# A minibinder for a strand edge on a bacterial thermonuclease family protein

An exposed strand offers backbone hydrogen bonds to almost any extended chain, so a binder must pair with it while also fitting the side chains around it. On this target, a bacterial thermonuclease family protein, those side chains mix hydrocarbon surface with both positive and negative charge. All structures and outcomes here are computed predictions, not laboratory measurements.

Target sequence: MEVLYKNTRIKIRLAHIDCPEKRSAQPFNKEAKITLSNLCFGQMVTVEGEKYDRYQRLIAVIINHKKQNVNKEMIKAGMAWHFKKYSKDTDYAELELTARKNRIGLWKDANAVEPWLWRKPKR

Starting binder, 78 residues: NPPKYLVYSFSDELDDDSINEMIAAGRYIVETVPDPADREAFRRELQAIIDFYNATGDLEETERRLLALFAKVLELNQ

The binder's strand, Y5 through S9, pairs with target E2 and L4 on one side and target G42, Q43 and V45 on the other. Binder helix 1 lies over target F41, and helix 3 runs past target L4, R9 and M44. Each step modifies the incumbent, the best design so far, and is compared with it.

## Helix 1 and the paired strand

Step 1 is S18K, replacing a helix 1 serine that has no consistent contact with the target. The change is predicted to improve binding and is carried forward. The lysine forms a salt bridge with target E2, which probably outweighs the cost of bringing its positive charge near target R9.

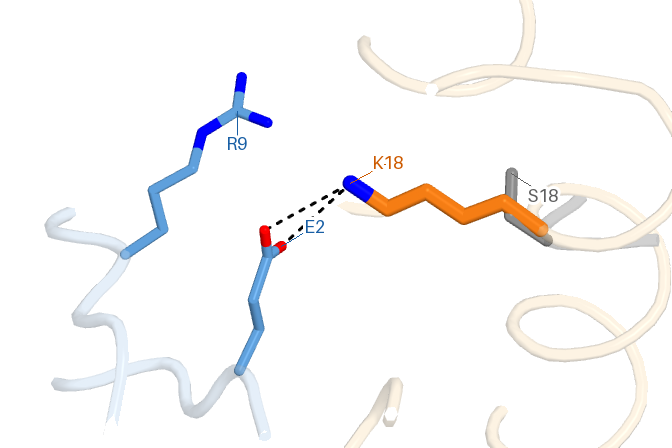
S18K beside target E2 and R9, with the old side chain in gray, the new one in orange and target residues in blue. Dashes in these pictures mark polar contacts in a single prediction; only those that persist from model to model count as bonds in the text.

Step 2, L6K, alters a strand leucine that shares a backbone hydrogen bond with target L4 and rests against target G42. The calculation strongly disfavors it, and the binder can no longer be placed reliably. A plausible cause is the cost of stripping water from a charged group where the two proteins meet.

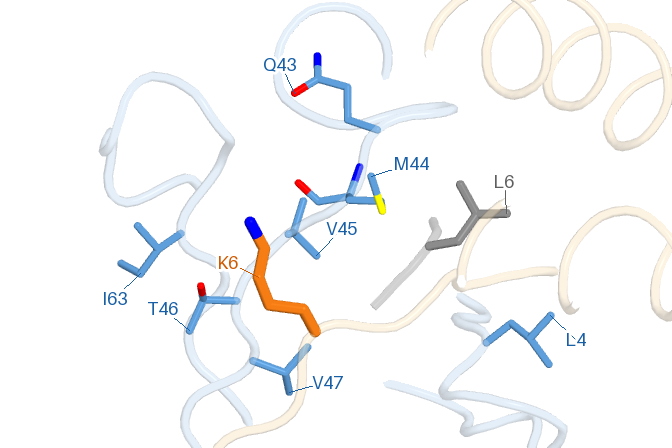
L6K laid onto the incumbent's pose, near target L4, Q43, M44 and V45.

Step 3 is Y8Q+F10H. Binder Y8 hydrogen-bonds to target E2 and lies along E2, V3 and L4, while F10, in the following loop, sits among target M1, K33, L36, S37, C40 and F41. The variant is predicted to bind much more weakly. Q8 keeps the hydrogen bonds without the packing, and H10 gains a backbone bond to target M1 but packs only against K33, L36 and F41. Lost nonpolar contact is a likely cause, though the two changes cannot be separated.

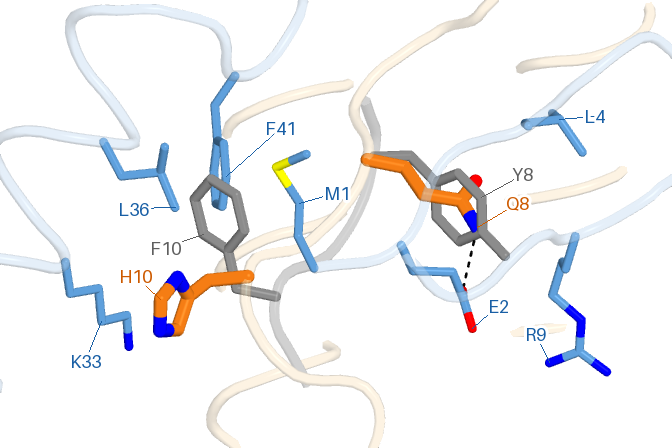
Y8Q+F10H with target M1, E2, L4, K33, L36 and F41.

In step 4, I29V shortens a helix 1 residue that only grazes target G42 and M44. This is predicted to impair binding severely, leaving no dependable pose. Such light contacts do not explain so large an effect.

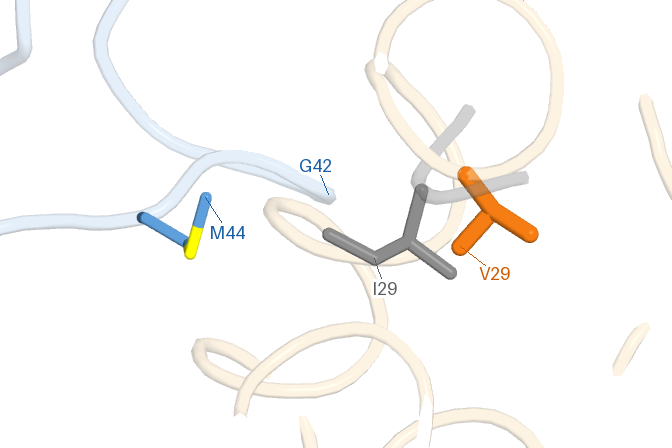
I29V laid onto the incumbent's pose, beside target G42 and M44.

Step 5, L6V, returns to the leucine that pairs with target L4 and covers G42. The predicted effect is strongly deleterious. The binder shifts, its N-terminal prolines reach target E48, G49 and E50, and V6 merely brushes target M44, V45 and T46. Since valine is nonpolar and suits strands, this position seems to need leucine's reach and shape as well as its hydrophobicity.

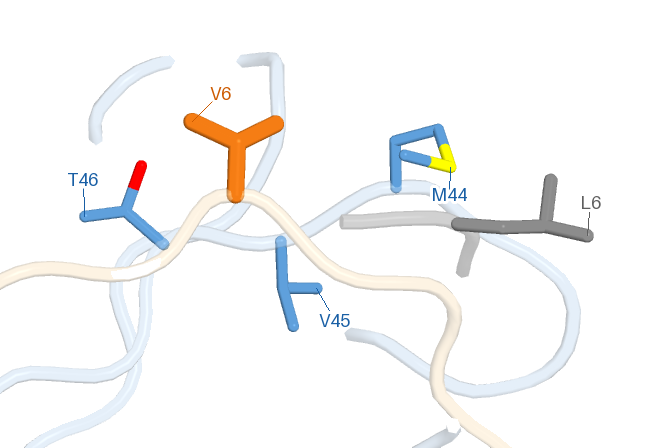
L6V near target M44, V45 and T46, with the old binder laid onto the new pose.

Step 6 makes Y28K in helix 1, where the tyrosine leans on target F41 and G42. The calculation favors the change, and it joins S18K in the incumbent. K28 touches the same two residues, and binder L6 now also reaches target Q43. The lysine's methylene chain may supply enough packing while its charge stays in water, but the contacts do not clearly account for the gain.

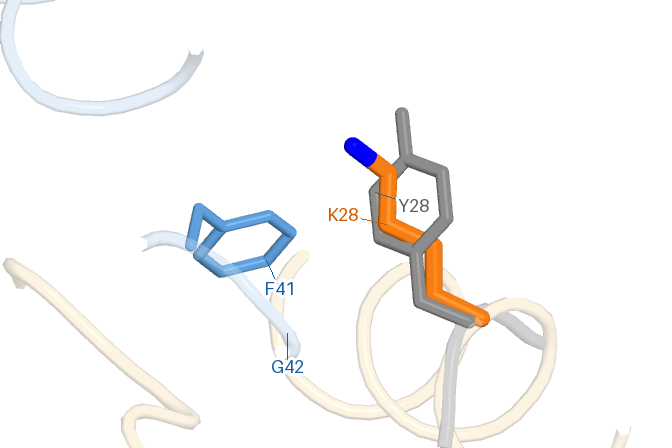
Y28K against target F41 and G42.

## The strand's side chains and their neighbors

Step 7 is Y8A+A71S. Binder Y8 hydrogen-bonds to target E2 and covers E2, V3 and L4, whereas A71 in helix 3 just skims target L4, K6 and N7. Much weaker binding is predicted. A8 retains only the backbone bond to target E2, and S71 gains a hydrogen bond to target N7. Loss of the ring is the likelier cause, in line with step 3, but neither step changes Y8 alone.

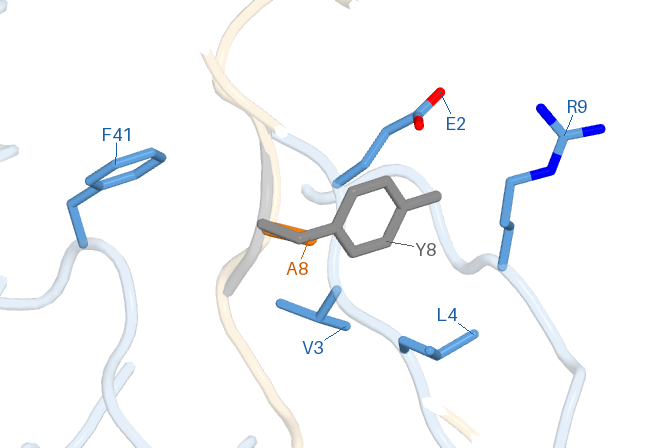
Y8A with target E2, V3, L4, R9 and F41.

Step 8, Y5I+V7L, changes two residues on the same face of the strand. Binder Y5 contacts target V3, Y5, I10 and V47, and binder V7 nestles among target M1, V3, C40, F41 and V45. The pair is strongly disfavored by the calculation. Their backbone bonds survive and L7 keeps valine's neighbors, but I5 no longer reaches target I10. Either the shorter reach at position 5 or crowding at position 7 could be responsible.

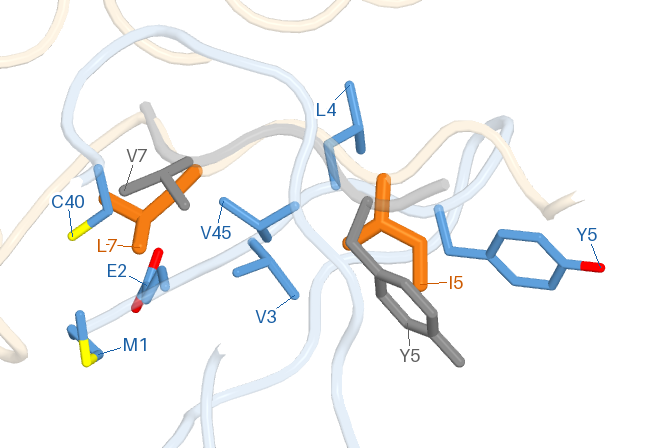
Y5I+V7L among target M1, V3, Y5, C40 and V45.

In step 9, K18F replaces the lysine that pairs with target E2 close to R9. The variant is predicted to bind far more weakly. The phenyl ring lies against target E2 but cannot offset its charge. Together with the result for serine, this suggests that the value of position 18 lies in the salt bridge.

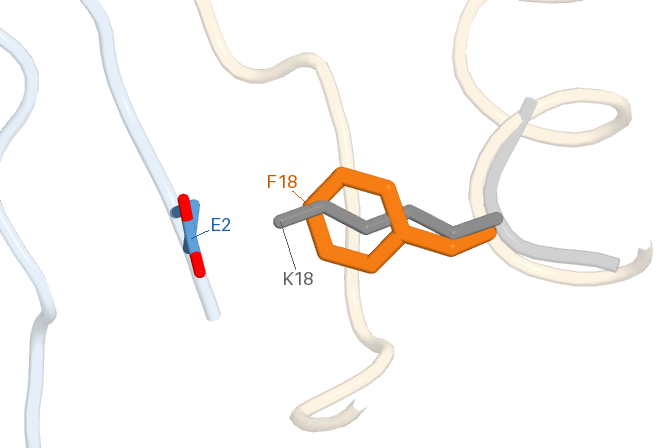
K18F beside target E2.

Step 10 combines Y5Q+F10I. The tyrosine spans target V3, Y5, I10 and V47, and the phenylalanine occupies the patch around target L36, C40 and F41. The combination is predicted to be highly deleterious. Binder Q5 loses target I10, and the new isoleucine loses target C40 despite adding a backbone bond to M1. Both replacements probably fill their sites less fully, though their shares of the loss are unknown.

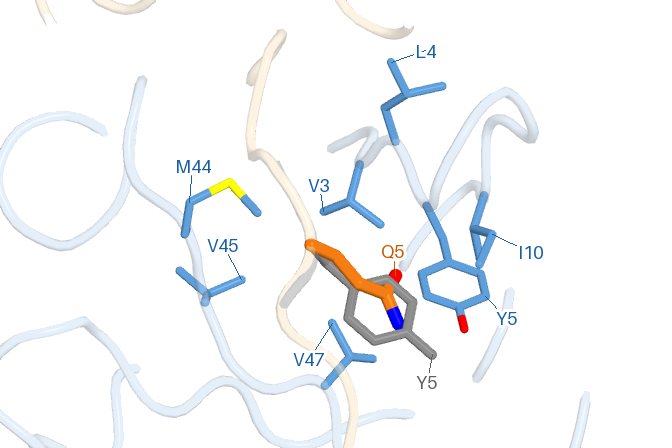
Y5Q with target V3, Y5, I10 and V47.

Step 11 is F10L+V73I, changing that same phenylalanine and a helix 3 valine in marginal contact with target M44. The predicted effect is about neutral, and the incumbent stays. L10 keeps all of the ring's target partners except C40, while I73 makes no lasting contact. A large aliphatic residue thus appears tolerable at position 10, at least in this pairing.

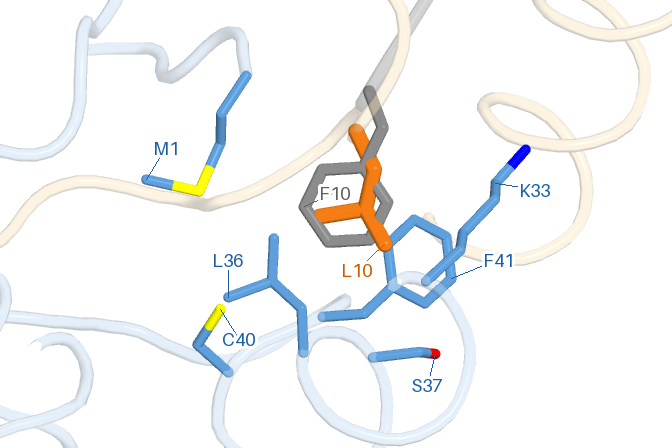
F10L among target M1, K33, L36, S37, C40 and F41.

Step 12, K4E, reverses the charge of a loop lysine that lies near target K67 in the incumbent. Predicted binding is essentially unchanged, so the change is not kept. E4 touches target Y5 and makes a backbone bond with target V45, while helix 3 loses contacts with target L4 and M44. These gains and losses may cancel.

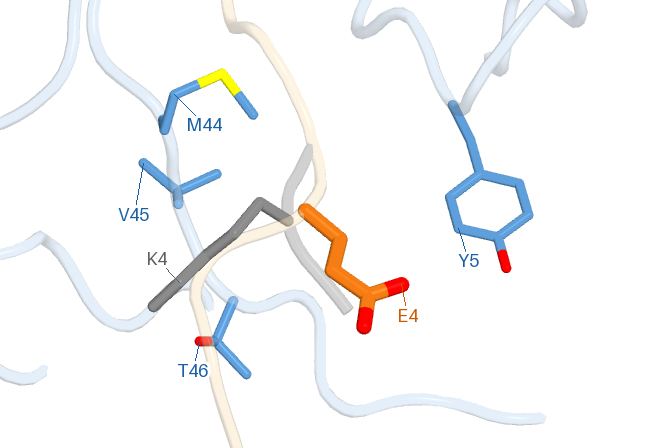
K4E near target Y5, M44, V45 and T46.

Step 13 is Y5I+K28H, at the tyrosine that reaches target I10 and the lysine lying over target F41 and G42. It is predicted to impair binding greatly. H28 preserves the lysine's contacts, but I5 again falls short of target I10. Suspicion falls on Y5I, shared with step 8, although it is not isolated in either step.

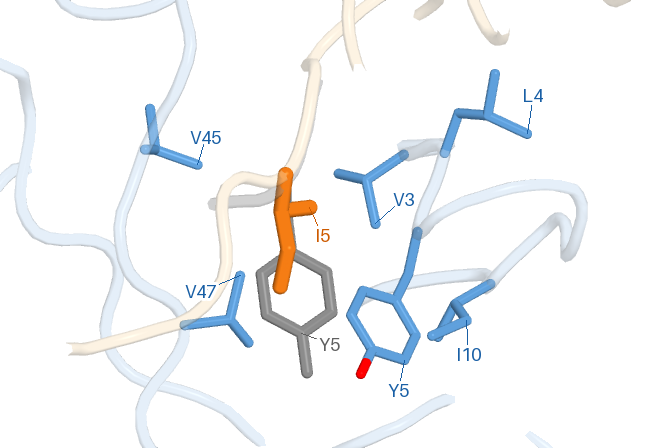
Y5I with target V3, Y5, I10 and V47.

Step 14 makes the single change Y5E, where the binder's ring meets target V3, Y5, I10 and V47. The calculation disfavors it heavily and yields no trustworthy placement of the binder. A carboxylate is probably a poor substitute for an aromatic ring on this largely nonpolar surface.

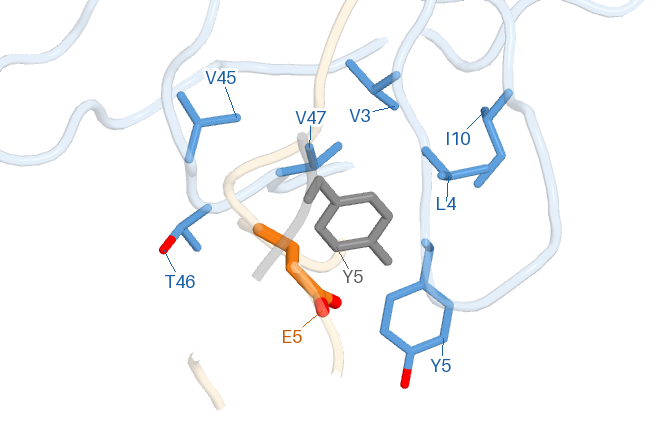
Y5E laid onto the incumbent's pose, near target V3, Y5, I10 and V47.

In step 15, V7W enlarges the valine surrounded by target M1, V3, C40, F41 and V45. Binding is predicted to be much weaker. W7 keeps the backbone bonds to target G42 and Q43 and extends to target L14, L36 and I62. However, binder F10 loses target C40, and binder E21 and A24 lose target F41. The indole seems to gain its contacts by displacing its neighbors.

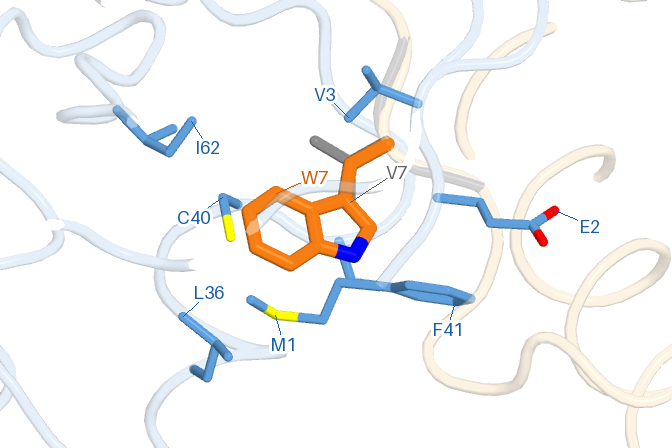
V7W among target M1, V3, L36, C40, F41 and I62.

Step 16, Y5R, puts arginine in place of the ring that covers target V3, Y5, I10 and V47. The change is predicted to be severely deleterious, and the pose becomes uncertain. With both charges disfavored here, the likely problem is lost aromatic packing and the cost of burying a charge of either sign.

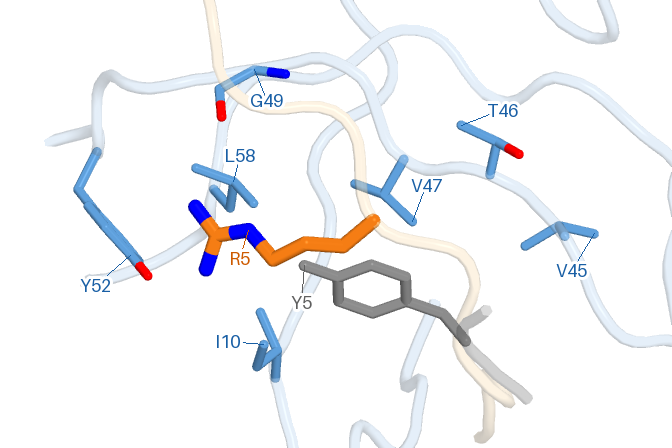
Y5R laid onto the incumbent's pose, near target I10, V47, Y52 and L58.

## Around target M44 and F41

Step 17 is L74G+N77L in helix 3, where L74 contacts target L4 and M44 and N77 also rests on M44. The variant is predicted to bind more tightly and becomes the incumbent. G74 makes only faint contact with target M44, while binder L77 and L6 lie against that methionine and I29 meets target Q43. Leucine may suit methionine better than asparagine does, and glycine may give the interface room to settle, but neither change can be credited alone.

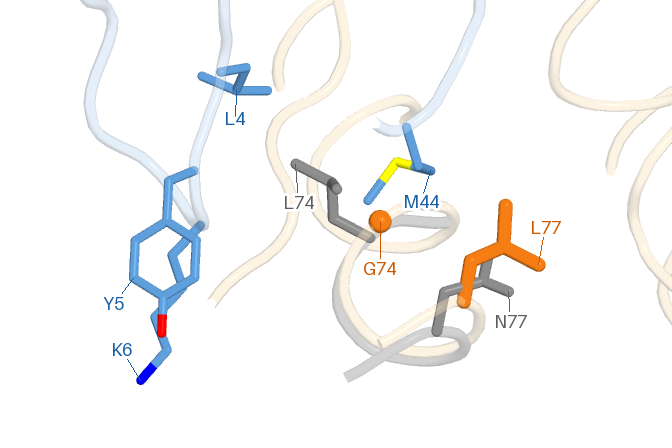
L74G+N77L with target L4, Y5, K6 and M44.

Step 18 is L6V+E21I. Binder L6 now touches target G42, Q43 and M44, and E21 in helix 1 forms a salt bridge with target K33 while lying against F41. A large loss of binding is predicted. V6 keeps its backbone bond but packs only against target M44, and I21 keeps target F41 without the salt bridge. Step 5 suggests that L6V could suffice for the loss, so the worth of that bridge remains open.

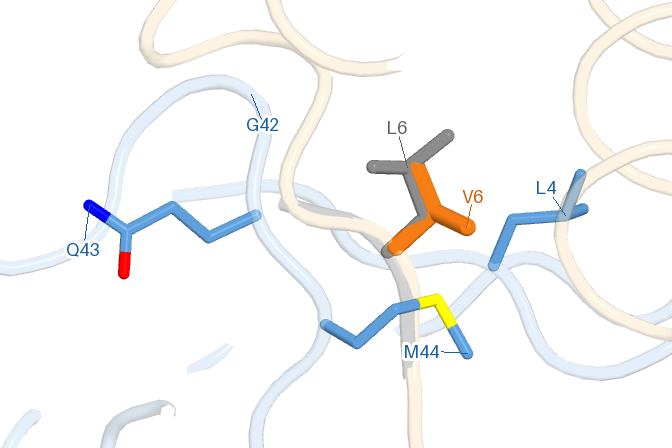
L6V with target L4, G42, Q43 and M44.

## The interface as a whole

The best design overall comes from step 17 and carries S18K+Y28K+L74G+N77L. It is predicted to bind much more tightly than the start, with a confidently modelled interface.

Final sequence: NPPKYLVYSFSDELDDDKINEMIAAGRKIVETVPDPADREAFRRELQAIIDFYNATGDLEETERRLLALFAKVGELLQ

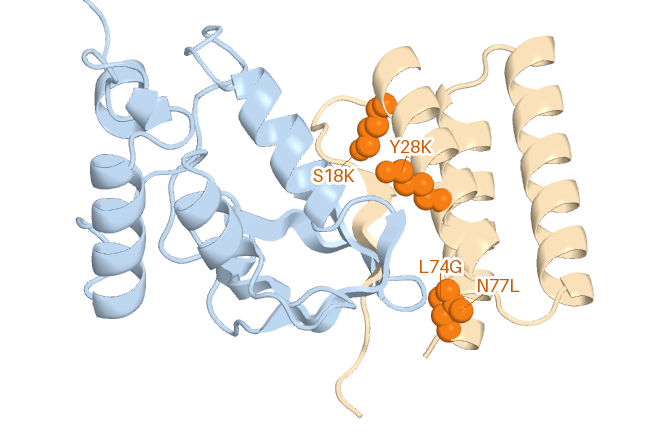
The final complex, with the target in pale blue, the binder in pale orange and the side chains that differ from the start as orange spheres.

The predictions favor a binder strand that pairs with the target backbone on both sides and carries closely fitted side chains. They prefer tyrosine at binder position 5, reaching target I10, leucine at 6 over target G42 to M44, and a compact valine at 7. Tyrosine at 8 and a large nonpolar residue at 10, either phenylalanine or leucine, also appear preferred, though that evidence comes from paired changes.

Around this core, the calculation favors lysine at binder position 18 opposite target E2, lysine over tyrosine at 28, isoleucine over valine at 29, and G74 together with L77 beside target M44. Position 4 accepts either charge. The predictions argue against a charge at position 5, lysine or valine at 6, tryptophan's bulk at 7, and trading the salt bridge at 18 for nonpolar contact.